# Editing a minibinder against a NIPSNAP domain-containing protein

The target was a NIPSNAP domain-containing protein from Pseudomonadota.

Target sequence: MYVHATLELSYSGVPQFLAIAPRVKALVEAKGVKMVQGLLFTTGRLNTVVHIWKVRDMNHWHDTISSLQTHPDFPEIWAALSASVVDEKLAFAMAAPHFPDA

Starting minibinder sequence: SEAAALIERAIEYAEREHGFRFASEADRERLERELLALSDEERREAIERFRRGPGFSLFSPPPETYEEAAALHVMNAYSIMRQR

Predicted structure:
């Protein structure tokens, strides 16, 4: 199962987001979630990041997000994310039949 | 039954508010049978776990009502069923 997150960033927030993103990735992956793609758009919709995570199910993702909120680093993480992220669209997905899981 | 009525409202909420869709009517019938096979206690616990924390992002509020949490349970159960 996959989590697809599209993040729209403020122009001034891009550097701050990119600075905190490795910390967020490490904490999320410590819970057995895997970032399988991280994309920063260079054309089209500016200041847009797409993250694709591999999870077992929605419970796994929910538990992971809950653990992040209680992590000692969360105040710093939230300060950076709330200052940089203008909008998030999140969806759960399965592998498409024409591009199955490896 | 009350469980069947809750599941039906939860499906409608998921379709309306989350854009949820079953891949087929057979999938819907199978999932409804699996959800109805839970005891009332099992169903309550599966739903309430989504109310004890955030929604499914740092930027989303947790579900406010039992029915909203039941919609998350339906979508989660369907994702698990689809992987089998």
């Amino acid at each position: 199962m996959y989590v697809h997150a599209t993040l729209e960033l403020s122009y001034s927030g891009v550097p701050q987001f990119l600075a905190i993103a490795p910390r967020v990735k490490a904490l999320v992956e410590a819970k057995g979630v895997k970032m399988v793609q991280g994309l920063l758009f260079t054309t089209g919709r500016l200041n847009t990041v797409v993250h694709i995570w591999k999870v077992r199910d929605m419970n796994h993702w929910h538990d992971t997000i809950s653990s992040l909120q209680t992590h000692p680093d969360f105040p710093e993480i939230w300060a950076a994310l709330s200052a940089s992220v203008v909008d998030e669209k999140l969806a759960f997905a399965m592998a498409a039949p024409h591009f199955p899981d490896a | 039954s009350e469980a069947a009525a809750l599941i039906e409202r939860a499906i409608e909420y998921a379709e309306r508010e989350h854009g949820f869709r079953f891949a087929s009517e057979a999938d819907r019938e199978r999932l409804e049978r699996e959800l109805l096979a839970l005891s009332d206690e099992e169903r309550r616990e599966a739903i309430e776990r989504f109310r004890r924390g955030p929604g499914f992002s740092l930027f989303s509020p947790p579900p406010e009502t039992y029915e909203e949490a039941a919609a998350l349970h339906v979508m989660n159960a369907y994702s698990i069923m689809r992987q089998r």

All structures and binding effects described here were predicted by evaluating computer-modelled interfaces, and none was measured.

## P54K/L58I/F59Y

The first variant, P54K/L58I/F59Y, was disfavored by the calculation relative to the starting design, which served as the reference. Within one binder loop, it replaced a rigid proline with a charged lysine, moved the branch of an aliphatic side chain and added a hydroxyl to an aromatic ring. Neither design could be placed reliably on the target, so no contacts explained the difference.

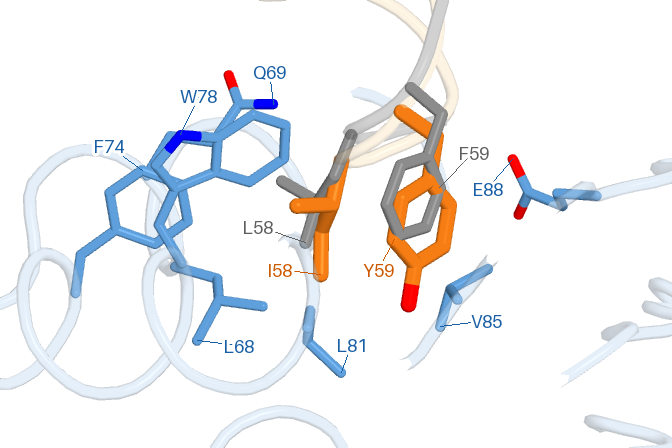
Binder edits F59Y and L58I near target L68, Q69, F74, W78, L81, V85 and E88, with old side chains in gray, new ones in orange and target residues in blue. Each close-up shows one of several predicted models, with close polar atoms joined by dashes; the description keeps to bonds found in a majority of the models.

## L58R/L72Q/Q83S

L58R/L72Q/Q83S was expected to hurt binding. Two binder leucines, one in the loop and one in helix 4, became charged or polar, and a helix 4 glutamine was shortened. Less hydrophobic surface may have been a drawback, but the binding mode remained uncertain.

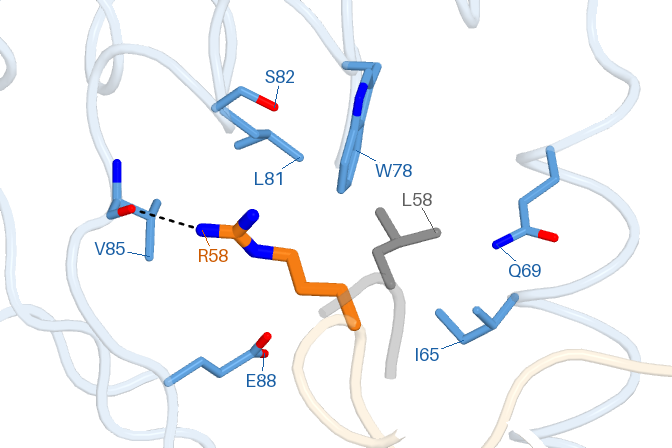
Binder edit L58R with target I65, Q69, W78, L81, S82, V85 and E88.

## R49N/F59Y/S79D

The calculation disfavored R49N/F59Y/S79D. This variant removed a positive charge from binder helix 3, put tyrosine in the loop and added a negative charge to helix 4. With no dependable model of the complex, the cost could not be traced to any one edit.

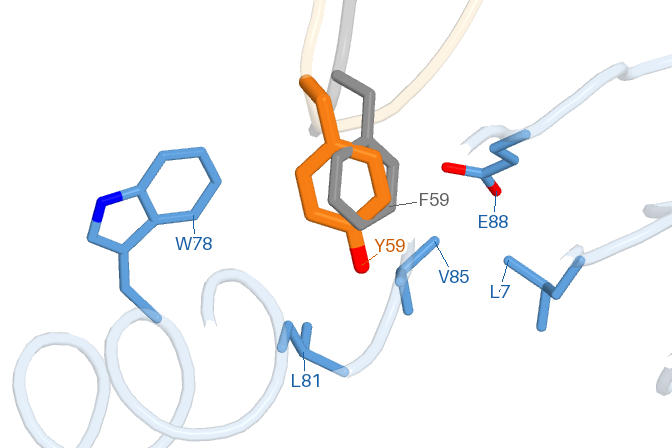
Binder edit F59Y beside target L7, W78, L81, V85 and E88.

## I80F

I80F was expected to hurt. A branched side chain in binder helix 4 became a larger aromatic one, yet the binder still found no clear position on the target.

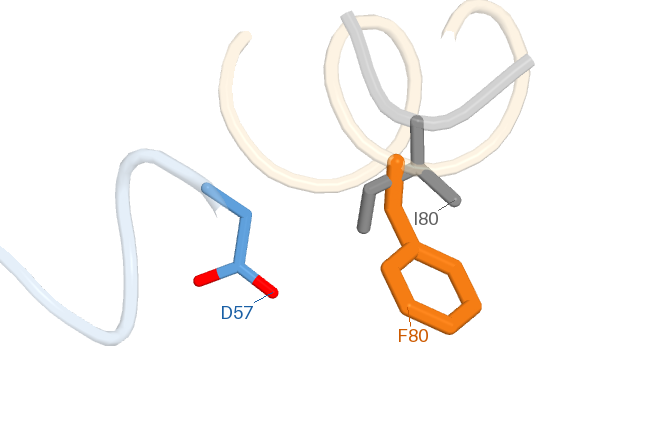
Binder edit I80F next to target D57.

## F50H

F50H was disfavored by the calculation. Histidine kept a ring in binder helix 3 but made it smaller and more polar. The placement was unresolved with either residue, leaving the reason open.

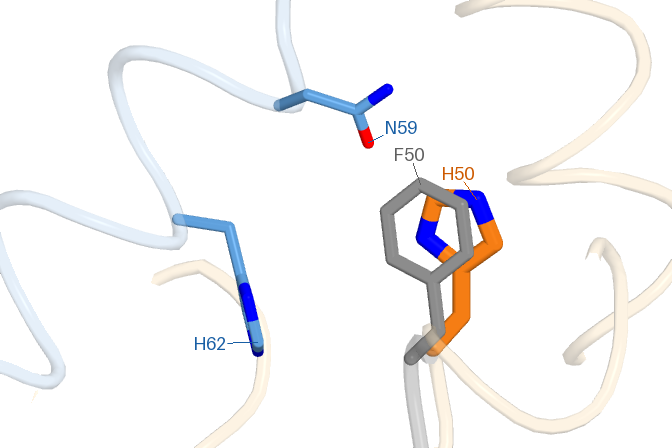
Binder edit F50H with target N59 and H62.

## R49E/P54N/F59L

Together, R49E/P54N/F59L were expected to hurt binding. They reversed a charge in binder helix 3 and removed both a proline and an aromatic ring from the loop. No trustworthy interface emerged, and the starting design remained the reference.

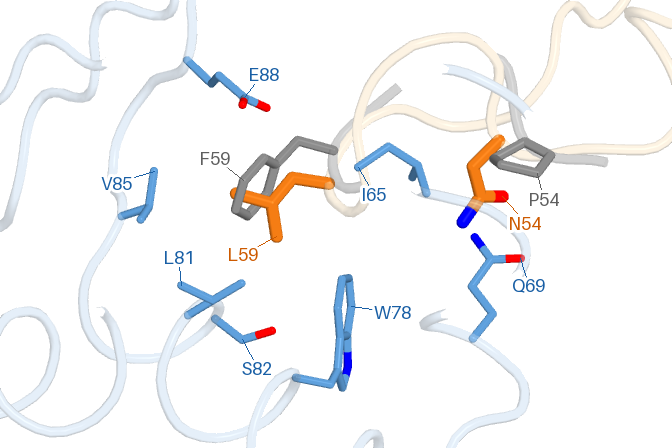
Binder edits F59L and P54N near target I65, Q69, W78, L81, S82, V85 and E88.

## S79F

S79F was strongly favored by the calculation and became the reference. With a small, polar serine at this position in helix 4, the binder had lacked a defined binding mode. With phenylalanine it had one, and the new ring lay against target M1, M58, F92 and M94.

Methionines are flexible and can mold around an aromatic ring, while a neighboring phenylalanine offers further nonpolar surface. Binder F79 probably acted as an anchor in this patch, covering an area that serine was too small to reach.

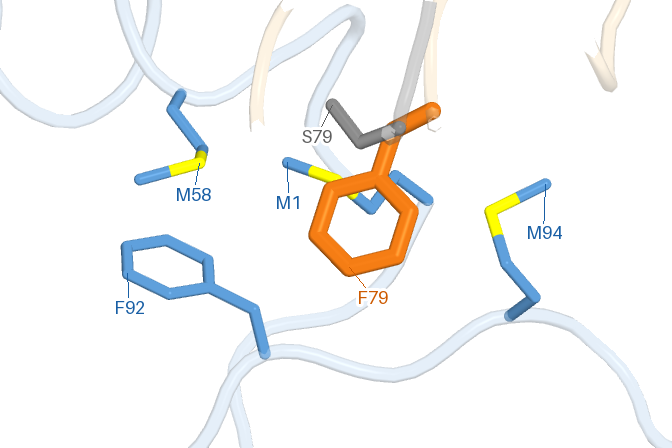
Binder edit S79F among target M1, M58, F92 and M94.

## F79Q

The calculation strongly disfavored F79Q. The binder ring that had rested on target M1, M58, F92 and M94 gave way to a polar amide, and the complex could no longer be modelled with confidence. Glutamine is longer than serine, so the result suggested that the patch needed hydrophobic character as well as reach.

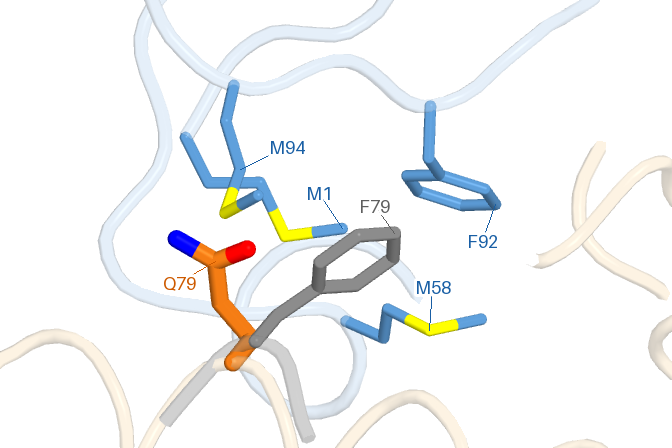
Binder edit F79Q at the patch formed by target M1, M58, F92 and M94.

## R52F/F56Y/S57G

R52F/F56Y/S57G, all in the binder loop, was expected to hurt. In the reference, binder F56 nestled against target M58, W61, H62 and F92. Tyrosine kept the backbone hydrogen bond to W61, but its packing shifted to L90 and F92. Binder S57 had hydrogen-bonded to target E88, whereas glycine, with no hydroxyl to offer, only grazed I65, E88 and L90.

There were gains too. Binder R52 had only brushed target H62, but F52 made a backbone hydrogen bond to it, and binder F59 formed one to target E88. Meanwhile, binder L58 lost contact with target W78. The lost packing and serine hydrogen bond may have outweighed the additions, although the edits could not be judged separately.

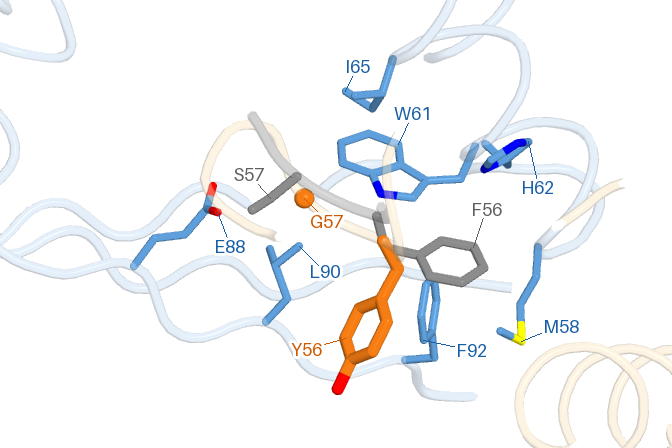
Binder edits F56Y and S57G with target M58, W61, H62, I65, E88, L90 and F92.

## F59V/L72M/Q83K

F59V/L72M/Q83K was expected to hurt binding severely. In the reference, binder loop residue F59 covered target W78, L81, V85 and E88. In helix 4, L72 leaned on target M58, and Q83 hydrogen-bonded to the backbone of target R56. The variant had no reliable placement.

Valine may have been too short to span the largely hydrophobic patch around target W78, and lysine brought a positive charge toward a target arginine. Either could have contributed, as could the change to methionine.

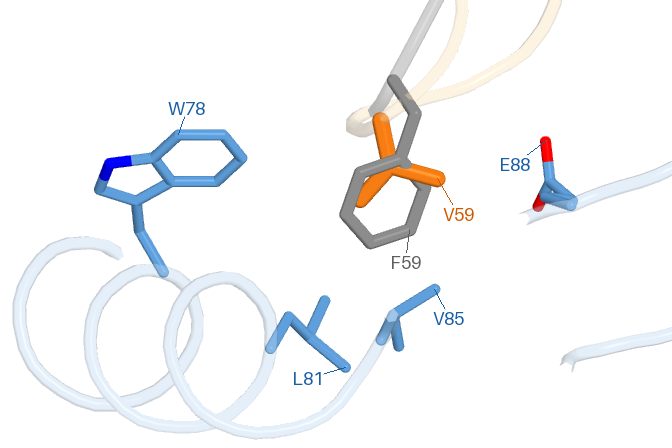
Binder edit F59V facing target W78, L81, V85 and E88.

## P54R/F79Q/Q83L

P54R/F79Q/Q83L was heavily disfavored by the calculation. Binder P54 had sat against I65, S66 and Q69 on a target helix, with a backbone hydrogen bond to H62. The variant replaced this compact loop residue, the F79 anchor and the hydrogen-bonding amide of Q83, and its binding mode became uncertain. Because F79Q alone had already done as much, little could be inferred about the other two edits.

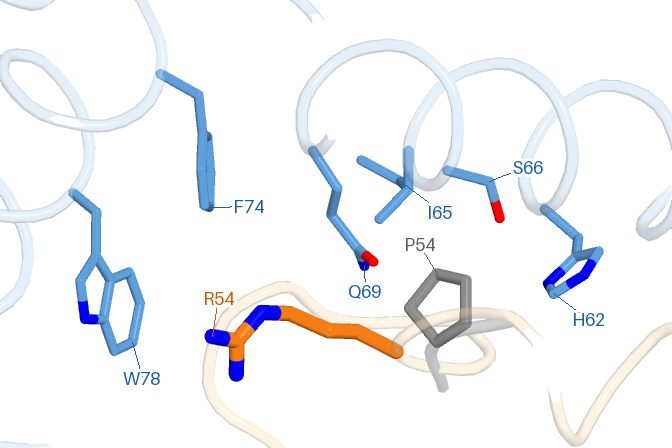
Binder edit P54R near target H62, I65, S66, Q69, F74 and W78.

## N76D

N76D was expected to hurt substantially. N76, in binder helix 4, had both touched target M58 and hydrogen-bonded to its backbone. With aspartate, no convincing complex was predicted.

The two side chains are nearly the same size, which pointed to chemistry as the cause. Aspartate lacks the amide's hydrogen bond donor, and its negative charge may have been costly to bury against a methionine and close to target D57.

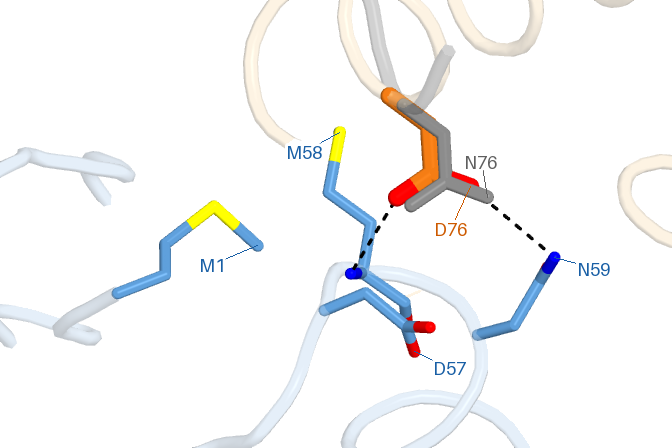
Binder edit N76D with target M1, D57, M58 and N59.

## I80F on the S79F background

Made on the reference carrying F79, I80F was strongly disfavored by the calculation. Binder I80 had rested against target D57, and with phenylalanine the model lost its well-defined placement. The larger ring may have crowded this spot beside the anchor. Unlike the patch at binder position 79, an aspartate offered it little nonpolar surface in return.

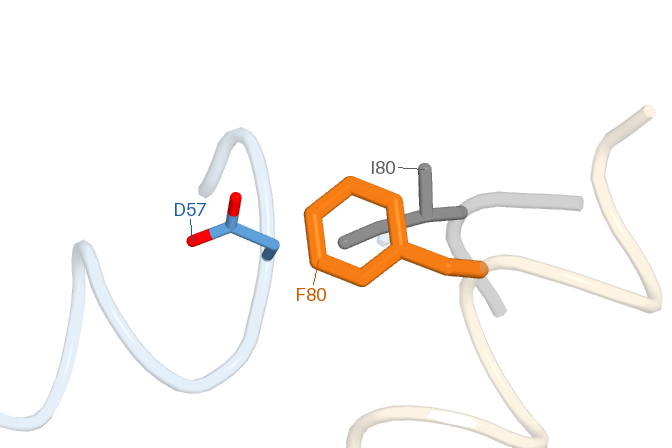
Binder edit I80F, on the S79F background, beside target D57.

## F50L

The calculation disfavored F50L. In binder helix 3, F50 had contacted target M58, while the smaller leucine met H62 instead. The surrounding contacts rearranged: binder R49 and R52 gained backbone hydrogen bonds to target H62 as P54 lost its own, and binder L58 traded target L68 and Q69 for I65.

Phenylalanine may have been needed to reach M58 and hold the adjoining loop in place. The new hydrogen bonds apparently did not compensate.

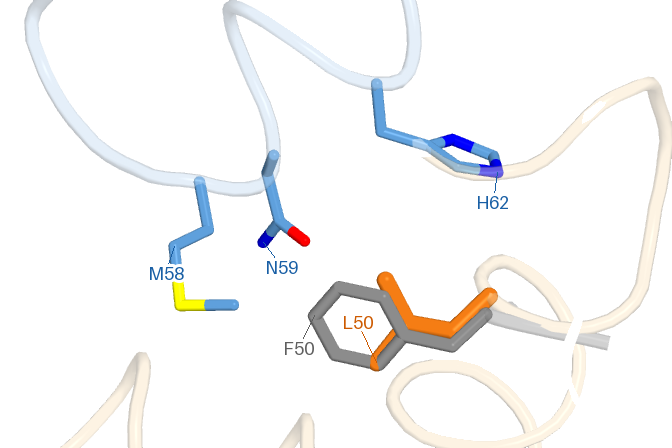
Binder edit F50L with target M58, N59 and H62.

## G55A/F56L/I80T

G55A/F56L/I80T was expected to hurt binding. In the binder loop, G55 had lightly contacted target H62 and I65, and alanine skimmed only H62. L56 retained the backbone hydrogen bond to target W61, but kept only F92 from the broader packing of F56. In helix 4, the smaller, more polar T80 hardly reached target D57. Binder L58 also exchanged target W78 for I65.

Thinner packing at binder positions 56 and 80 was a plausible cause, though no edit was isolated. S79F remained the reference.

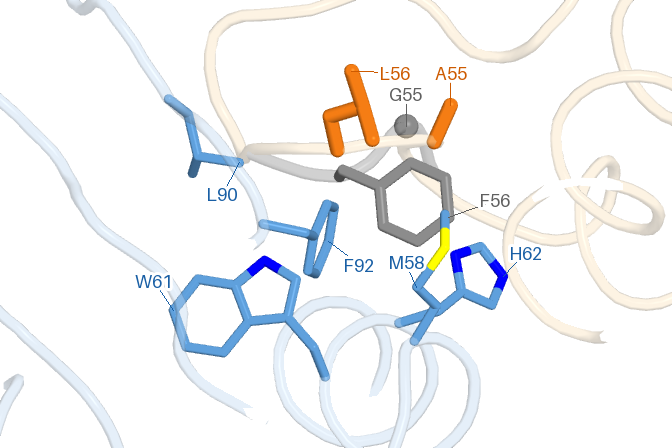
Binder edits F56L and G55A near target M58, W61, H62, L90 and F92.

## F56M/T65S/L72Y

F56M/T65S/L72Y was strongly favored by the calculation and became the reference. In the binder loop, M56 gave up packing against target W61 but kept the backbone hydrogen bond to it, and still lay against M58, H62 and F92. The tyrosine and leucine variants had both lost M58 and H62 from this position, so a flexible, unbranched side chain may have fitted the space more easily.

In helix 4, Y72 contacted target M58 as leucine had, now with an aromatic ring available to the methionine. Binder loop position 65 made no lasting contact as either threonine or serine. Binder L58 again lost target W78, so that loss did not distinguish favored from disfavored variants. The contacts alone did not explain the size of the gain, and no single edit could be credited.

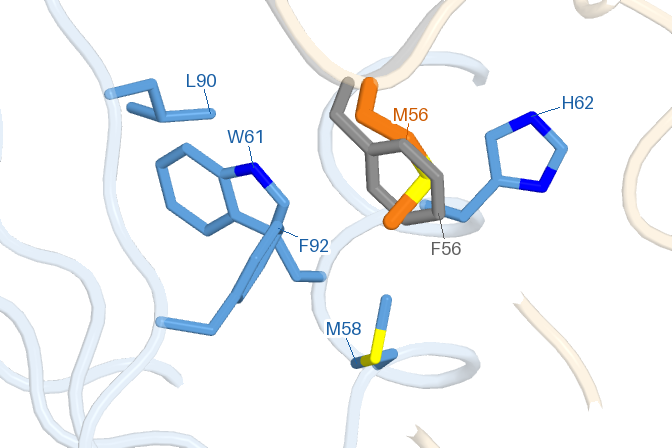
Binder edit F56M among target M58, W61, H62, L90 and F92.

## The final design

The best design overall carried F56M/T65S/L72Y/S79F. It was strongly favored over the starting design, and its interface was predicted with confidence.

Final sequence: SEAAALIERAIEYAEREHGFRFASEADRERLERELLALSDEERREAIERFRRGPGMSLFSPPPESYEEAAAYHVMNAYFIMRQR

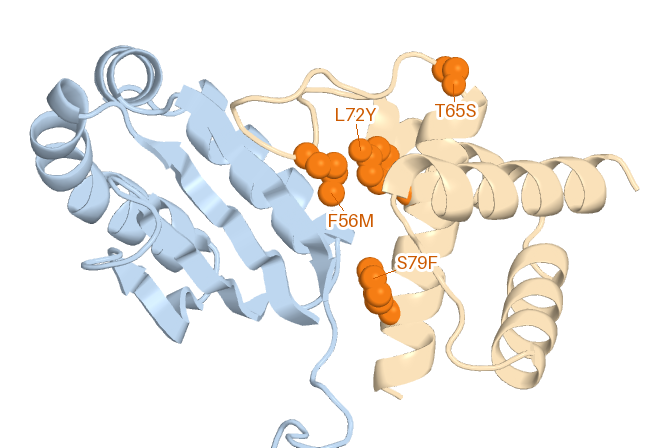
The whole final complex, with the target in pale blue, the binder in pale orange and side chains that differ from the start as orange spheres.

## What this target wants from a binder

The predictions favored, above all, a large hydrophobic anchor at binder position 79, where phenylalanine met target M1, M58, F92 and M94. Target M58 was the hub of the modelled interface, also contacted by binder F50, M56, Y72, M75 and N76. Single edits supported phenylalanine at binder position 50, a neutral amide at 76 and isoleucine over a bulky ring at 80. Methionine at 56 and tyrosine at 72 were favored only as part of a combination.

In the final model, the binder loop supplied further nonpolar contacts: P54 along target I65, S66 and Q69, L58 against L68, Q69 and F74, and F59 over W78, L81, V85 and E88. Polar links ran from binder R49 to target D63 as a salt bridge, and as hydrogen bonds from binder S57 to target E88 and from binder Q83 to the backbone of target M1 and R56. Variants that changed these residues were all disfavored, though none of the changes was made alone.

The predictions argued against polar side chains at binder position 79, a negative charge at 76, phenylalanine at 80, and histidine or leucine at 50. They also suggested keeping close packing around target M58, even where new backbone hydrogen bonds were available in exchange.